Substitutions in a minibinder against a bacterial response regulator

The target was a two-component system response regulator from Pseudomonadota, possibly a single domain of the protein.

Target sequence: MADVVLVDDNSNDADLALRVVRKTSSSSTTVLLEDGERAIEYFKQLMEDHPKDSAALNLPKLVLLDLKLPKLDGLEVLKFLRSHDVFKTMPIVVLSSSREIRDVKRSYELGVNSFAVKPVQFDQYLTRISALVSYWLTINELPRGA

Starting minibinder sequence: NEENEEFERTMEKMIDIFADYLDAKRSGSSEEKVEKYLEEMRELMRENPDIFREFERKMEREREERRERQ

The two are predicted to dock like this:
């Protein structure tokens, strides 16, 4: 199972994000889910492969979720994830090209932990991903380990 | 092909500079040293506009497309 799940189309910026994650946290495993349907399937499989009591031990430490996805919009993925109690405390951060207030509001209504905008400038994109990974993997405390 | 190889080589250079930037930040290096690595990244961007300007154009398009969905 992956420590960081990136849900984004399979593009050069998604590949760069994965490289940055691995450089920021060399011990972390990563997975790219290229569309919303793949994301739903991945998390359904997680629920099926693990007893309810042990599922939290295999959950990602961070899900980076783009709203603009092929096949199924990221807001729909977020809604699916938060409709299941097992994912209630799983960190989900929207990383989107948009700062439209309606997207921000809807994401928080659906239970996102944070909403971040993808910078346009390449160097800022790298440092933004690195900052998110650093916080959620090393500073954030998860309710696991009981 | 040669274009894919040059793209990958340039990306590898960028990620290496980024790794140096991270190491400098984590070790508590001076702000001058940290800024040096950021400037190296920017210089590589200026030297390779076909790659890095295309990235920026893609991000601008996605931002505009999301706004227009209203």
């Amino acid at each position: 199972m992956a420590d960081v799940v990136l849900v984004d189309d399979n593009s050069n910026d998604a590949d760069l994000a994965l490289r940055v994650v691995r450089k920021t946290s060399s011990s972390s495993t990563t997975v790219l889910l290229e569309d919303g349907e793949r994301a739903i399937e991945y998390f359904k499989q997680l629920m099926e492969d693990h007893p309810k009591d042990s599922a939290a031990l295999n959950l990602p430490k961070l899900v980076l979720l783009d709203l603009k996805l092929p096949k199924l919009d990221g807001l729909e993925v977020l809604k699916f994830l938060r409709s299941h109690d097992v994912f209630k405390t799983m960190p989900i951060v929207v990383l989107s090209s948009s700062r439209e207030i309606r997207d921000v509001k809807r994401s928080y209504e659906l239970g996102v932990n944070s909403f971040a905008v993808k910078p346009v400038q390449f160097d800022q994109y790298l440092t933004r991903i690195s900052a998110l990974v650093s916080y959620w993997l090393t500073i954030n405390e998860l309710p696991r380990g009981a | 092909n040669e274009e894919n190889e040059e793209f990958e080589r340039t990306m590898e250079k960028m990620i290496d500079i980024f790794a140096d930037y991270l190491d400098a930040k984590r070790s508590g290096s001076s702000e001058e040293k940290v800024e040096k690595y950021l400037e190296e990244m920017r210089e590589l961007m200026r030297e390779n506009p076909d790659i890095f300007r295309e990235f920026e154009r893609k991000m601008e398009r996605e931002r505009e497309e999301r706004r227009e969905r209203q």

All structures and outcomes described here were predicted by computation, and none was tested in an experiment.

The first mutant, F7Y+E60K+R67Y, was predicted to bind far worse than the starting design. In the binder, F7 on helix 1 had rested against target N12, while E60 and R67 on helix 3 had touched the target loop residues V120 and E100. The mutant could not be placed reliably on the target, so the charge reversal could not be judged apart from the two new tyrosines. The starting design remained the incumbent, the best so far and the parent of the next mutant.

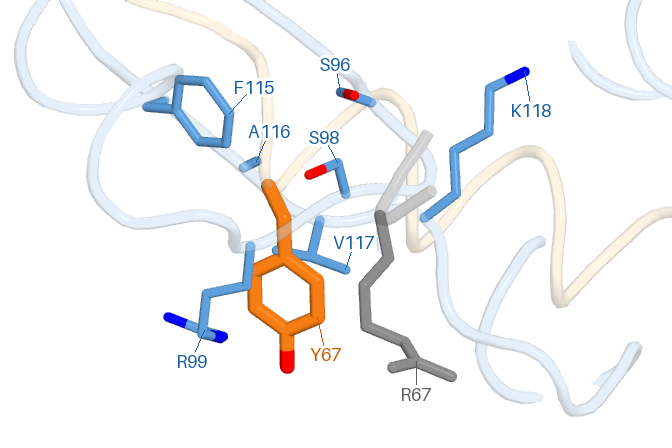
R67Y superimposed on the starting pose near target S98, R99 and K118, with the old side chain gray, the new one orange and target residues blue. Each close-up shows one of several predicted models, with close polar atoms joined by dashes; the text counts only contacts that most of the models share.

With E12Y+M14F installed in helix 1, the design was predicted to be a superior binder. E12 had only grazed target R19, whereas the tyrosine hydrogen-bonded to target D15 and lay against D15, L16 and R19. Binder F14 kept the methionine's contacts with target F122 and L126 and added D123. Nearby, binder I15 gained target L16, V20 and F122, although a few other helix 1 contacts were lost. The two rings probably covered the target's helical face more fully, but their separate shares were unknown. Both were carried forward.

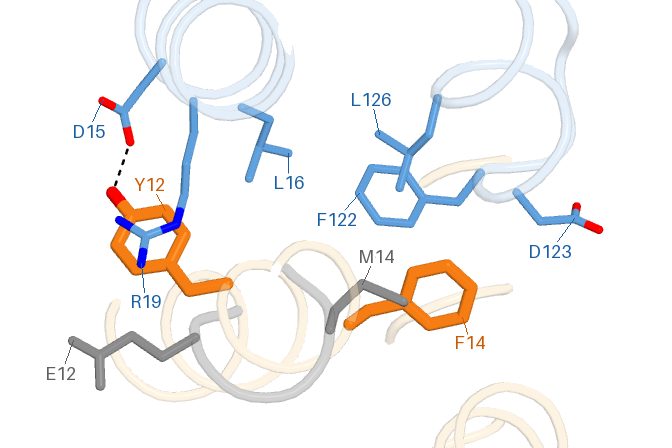
E12Y and M14F with target D15, L16, R19, F122, D123 and L126.

The next change was M59P+E62D+R66M, and the modelled hold on the target became far looser. On helix 3, M59 had sat against target K118, V120 and Y125, the backbone of E62 had hydrogen-bonded to target S97, and R66 had formed salt bridges with target D73 and D103. No dependable complex emerged. Proline lacks the amide hydrogen that a helix needs, which made it a reasonable suspect, but it was not tried alone.

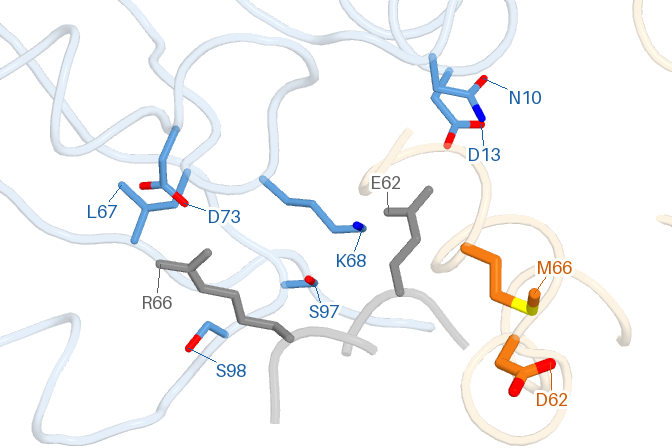
E62D and R66M overlaid on the incumbent's pose near target D13, K68, D73 and S97.

Y12Q+A19V was expected to weaken binding greatly. It removed the ring lying across target D15, L16 and R19, and put a branched side chain where binder A19 had touched target K23. Valine also suits a helix less well than alanine. Either substitution might have mattered, and the mutant's placement was too uncertain to tell.

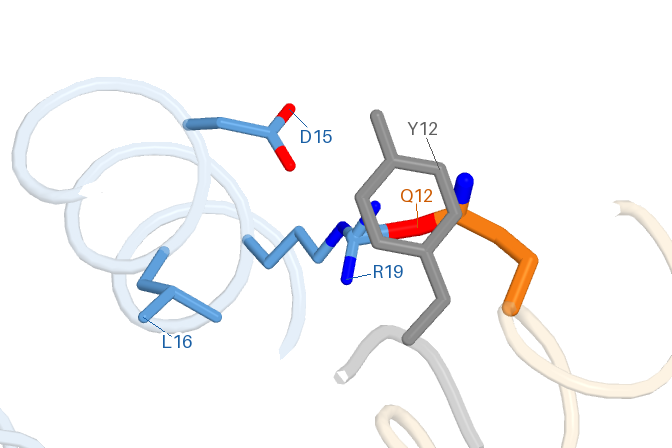
Y12Q beside target D15, L16 and R19.

According to the prediction, F14M+E62D bound far worse than the incumbent. Back at position 14, methionine touched target F122 and L126 but not D123, and binder Y12 lost its hydrogen bond to target D15 and its contact with L16. The aspartate at 62 gained a salt bridge to target K68, while the backbone bond to target S97 disappeared. The new charge pair apparently could not make up for losses on both helices.

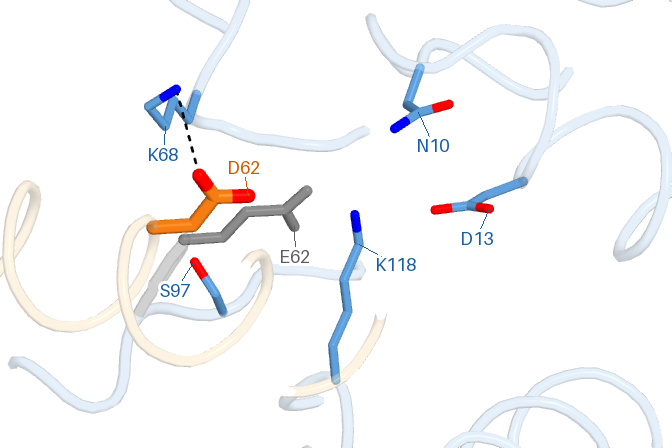
E62D among target N10, D13, K68, S97 and K118.

With Y12D+F14A+R63A in place, the design was predicted to be an inferior binder. The aspartate formed a salt bridge to target R19 in place of the tyrosine's broad contact, and alanine at 14 reached only target F122. On helix 3, shortening R63 removed its hydrogen bonds to the target backbone at S97 and K118. All three side chains had shrunk, so lost coverage was a plausible cause.

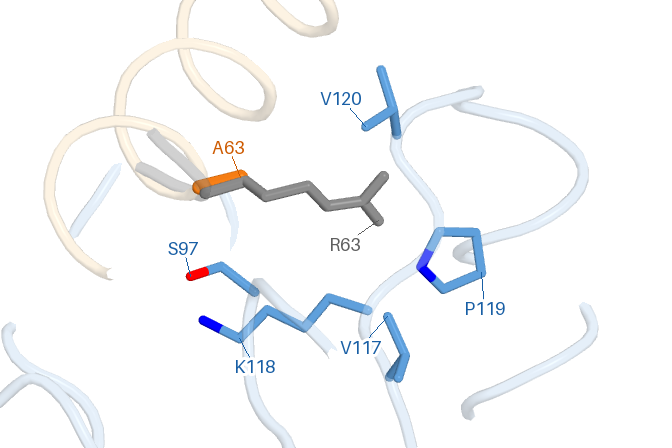
R63A beside target S97, K118 and V120.

The single change E56F made the predicted hold far looser. This helix 3 glutamate had lain against V120 in a target loop. A phenylalanine beside a valine might have seemed a natural match, yet the mutant found no well-defined position on the target. The old contact did not explain so large an effect.

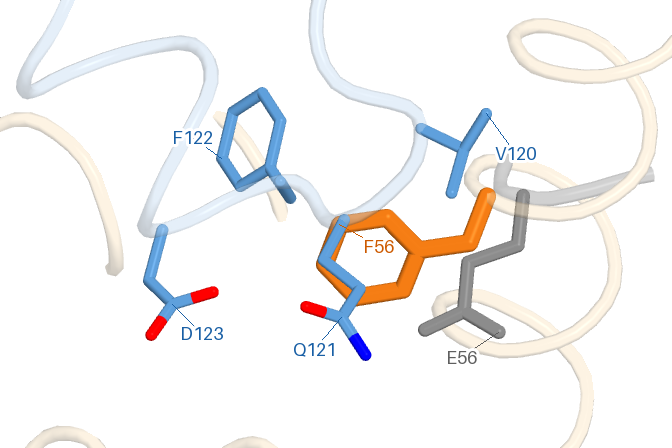
E56F overlaid on the incumbent's pose near target V120, Q121, F122 and D123.

E62Y was expected to weaken binding severely. Binder E62 had sat close to the like charge of target D13 while its backbone bonded to target S97. Tyrosine removed that charge, but no convincing bound arrangement remained. Perhaps the ring was too bulky for this site, outweighing any relief from repulsion.

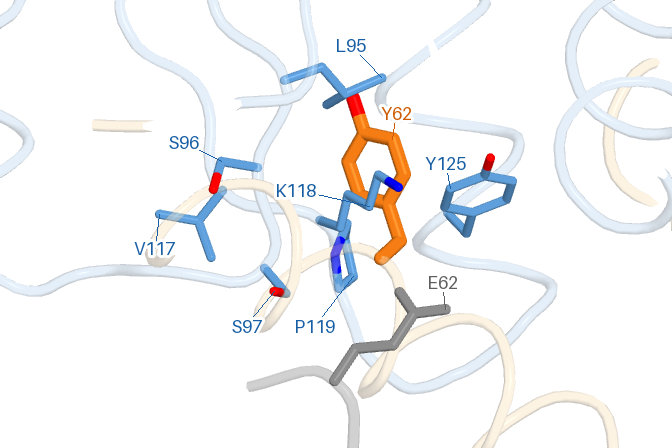
E62Y overlaid on the incumbent's pose near target S97, K118 and Y125.

The K58H mutant was predicted to bind better than the incumbent. The helix 3 lysine had formed a salt bridge with target D13, whereas histidine hydrogen-bonded to both D13 and the target loop residue N10. Binder I15, F18 and F55 also picked up target K23, V20 and L16, respectively. A compact polar ring may have fitted here better than a long, flexible lysine and let the helices settle more closely. K58H joined E12Y+M14F in the incumbent.

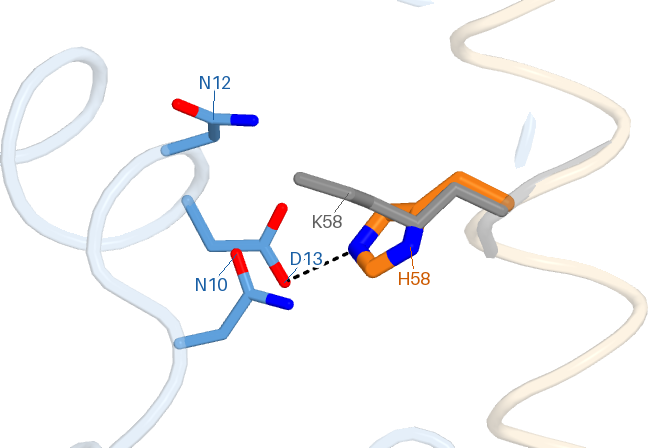
K58H with target N10, N12 and D13.

With R63A installed alone, the design was a far inferior binder in the prediction. The arginine's hydrogen bonds to the backbone of target S97 and K118 vanished, and alanine merely brushed S97 and S98. Binder I15 and F18 also let go of target K23 and V20. Arginine can donate hydrogen bonds to several backbone carbonyls at once, and here it probably tied helix 3 to two target loops. The contacts did not reveal why the earlier triple mutant containing R63A had suffered less, though its parent was different.

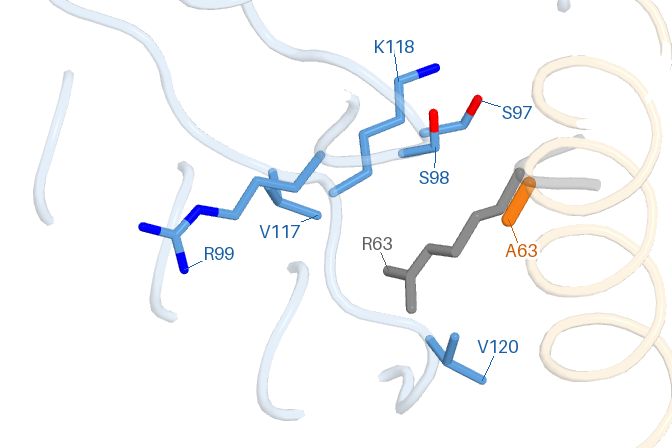
R63A near target S97, S98, R99 and K118.

The change E62Q left the modelled hold neither appreciably tighter nor looser. Glutamine kept the backbone bond to target S97 and added a hydrogen bond to target D13, while binder I15 lost target K23. The negative charge at 62 thus seemed dispensable when size and shape were preserved. The incumbent kept its glutamate.

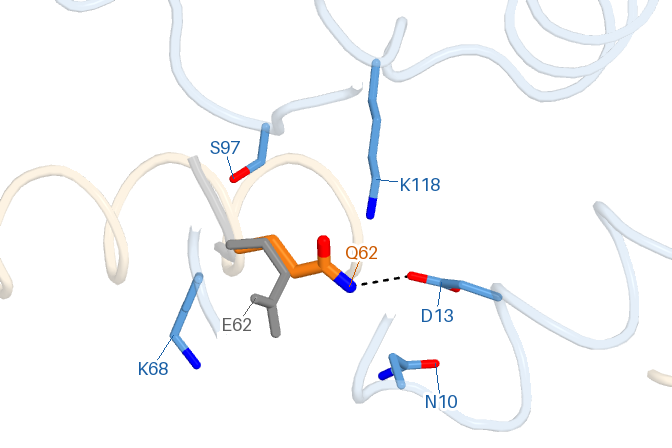
E62Q among target N10, D13, K68 and S97.

M11L was expected to weaken binding sharply. From helix 1, M11 had reached both L16 and F122, hydrophobic residues on separate target helices. Although leucine is usually a conservative replacement, the mutant had no trustworthy placement. The site may have needed methionine's unbranched, flexible chain.

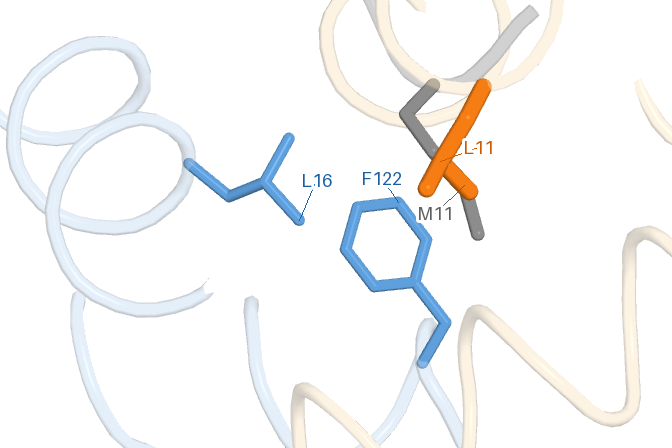
M11L overlaid on the incumbent's pose beside target L16 and F122.

According to the prediction, E8R+A19G+R66G bound better than the incumbent. Binder position 8 made no lasting contact before or after, and position 19 only skimmed target K23 with either residue. Glycine at 66, near the end of helix 3, gave up salt bridges to target D73 and D103 and a contact with S98. Binder F18 also lost target V20, and H58 lost its bond to target N10. These losses did not explain the gain, but they suggested that the R66 salt bridges were not essential. All three substitutions were carried forward.

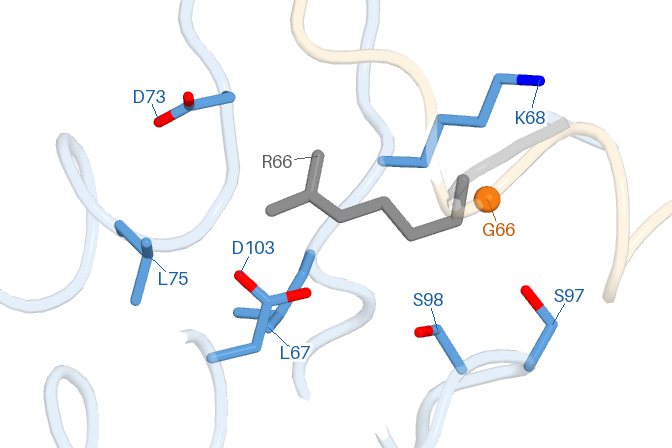
R66G near target K68, D73, S98 and D103.

Carrying L22D+F52V+E65Q, the design was predicted to be a much inferior binder. L22 on helix 1 had touched target T24, while on helix 3 F52 had leaned on target F122 and E65 had paired with target K68. The mutant put a charge at a nonpolar position, shrank an aromatic side chain and neutralized a salt bridge partner all at once. Without a reliable structure, the cost could not be apportioned.

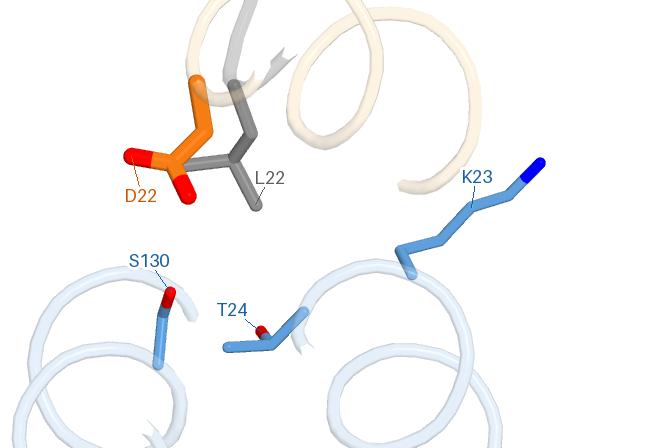
L22D overlaid on the incumbent's pose near target K23, T24 and S130.

The change F52V+F55I gave a far looser computed hold. Both helix 3 phenylalanines had met target F122, and F55 had also reached target L16 and Y125. The smaller replacements touched only F122, and the binder shifted on the target. Despite some new contacts, binder M11 lost target F122, and F14 lost target D123 and L126. The two rings together therefore seemed to support the seating of helix 1 as well as their own helix.

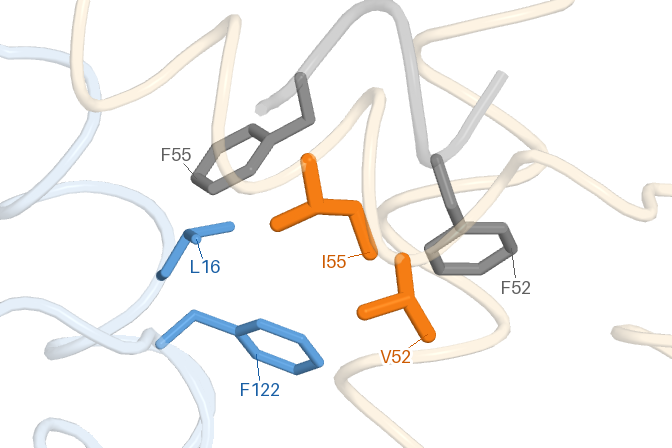
F52V and F55I beside target L16 and F122, with the incumbent overlaid on the mutant's pose.

Y12D alone was expected to weaken binding. Aspartate again formed a salt bridge with target R19, but surrendered the hydrogen bond to target D15 and the ring's packing along that helix. Binder I15 also lost target L16, V20 and L126. This isolated the value of the tyrosine, whose broad contact appeared to be worth more than a complementary charge.

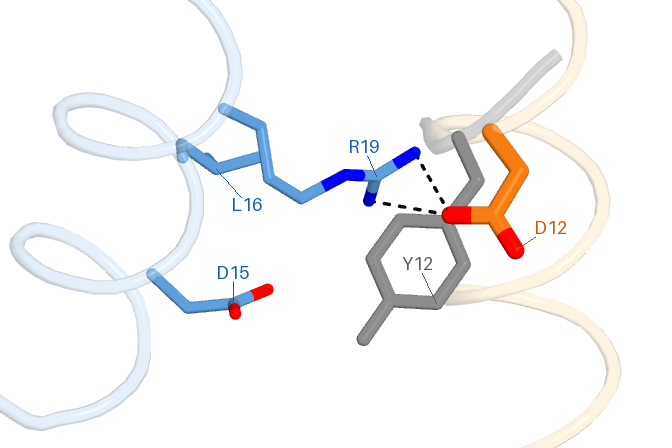
Y12D with target D15, L16 and R19.

The Y12N+F52R mutant was predicted to bind far worse than the incumbent, and its position on the target was unresolved. Asparagine was probably too short to replace the tyrosine across target D15, L16 and R19, and arginine brought a charge to where binder F52 had met target F122. Either or both could have been responsible.

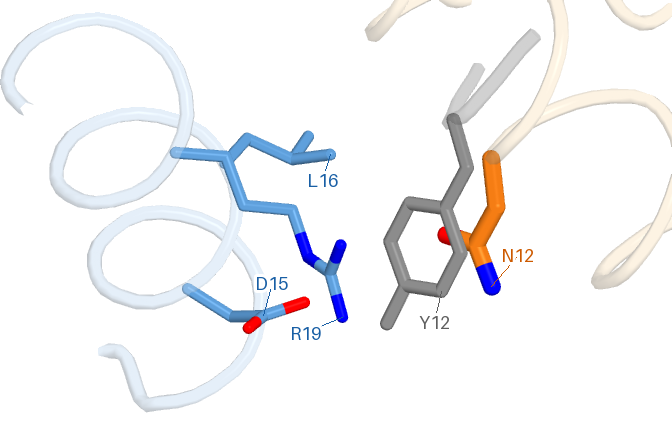
Y12N overlaid on the incumbent's pose near target D15, L16 and R19.

With D16F+E62R installed, the design was modelled as a far inferior binder. Phenylalanine could not keep the salt bridge from binder D16, on helix 1, to target K23. Arginine at 62 offered a charge opposite to that of nearby target D13, yet no credible complex resulted. Its bulk may have hurt, as suspected for tyrosine there, but the lost salt bridge was another candidate.

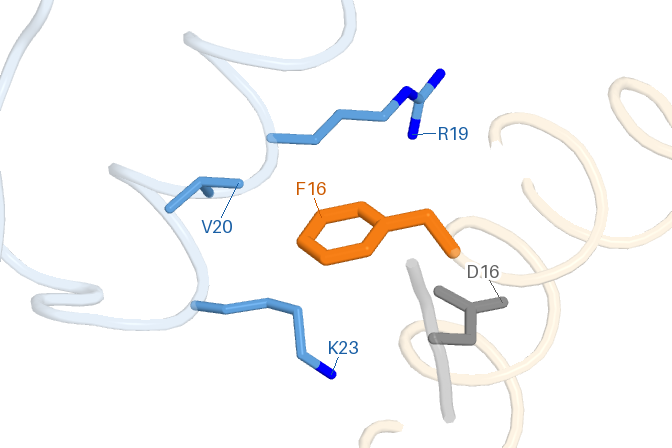
D16F beside target R19, V20 and K23.

The best design overall was the last incumbent, E8R+E12Y+M14F+A19G+K58H+R66G. It was predicted to bind far better than the starting design, with a confidently modelled interface.

Final sequence: NEENEEFRRTMYKFIDIFGDYLDAKRSGSSEEKVEKYLEEMRELMRENPDIFREFERHMEREREEGRERQ

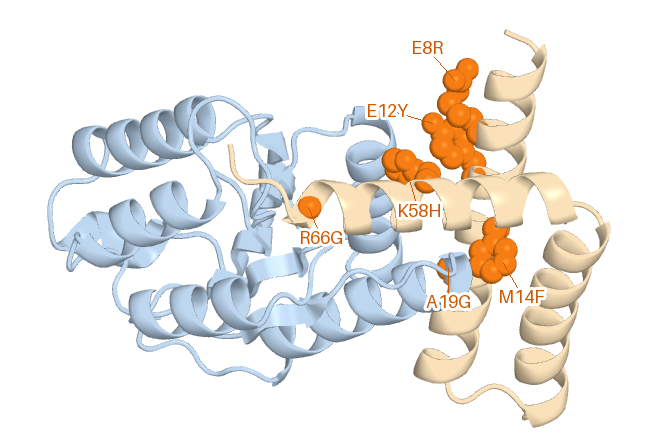
The whole final complex, with the target pale blue, the binder pale orange and the side chains that differ from the start as orange spheres.

Overall, the predictions favored large hydrophobic and aromatic side chains over the target surface formed by L16, V20, F122, Y125 and L126. On binder helix 1, this meant a flexible methionine at 11, a tyrosine at 12 that both packed and bonded to target D15, and phenylalanine at 14, although 14 was never varied alone. Binder I15 and F18 extended that patch but were never substituted. On helix 3, the favored designs kept F52, F55 and M59, which were judged only in combinations.

Around this core, the predictions favored particular polar side chains on the binder: histidine at 58 facing target D13, arginine at 63 reaching the target backbone at S97 and K118, and glutamate or glutamine at 62. Binder D16 and E65 made salt bridges to target K23 and K68, though their individual worth was unknown. The substitutions to avoid were leucine at 11, aromatic rings at 56 or 62, alanine at 63 and, on less direct evidence, smaller side chains at 52 and 55 or proline within helix 3. Trading the tyrosine's packing at 12 for a salt bridge was likewise disfavored.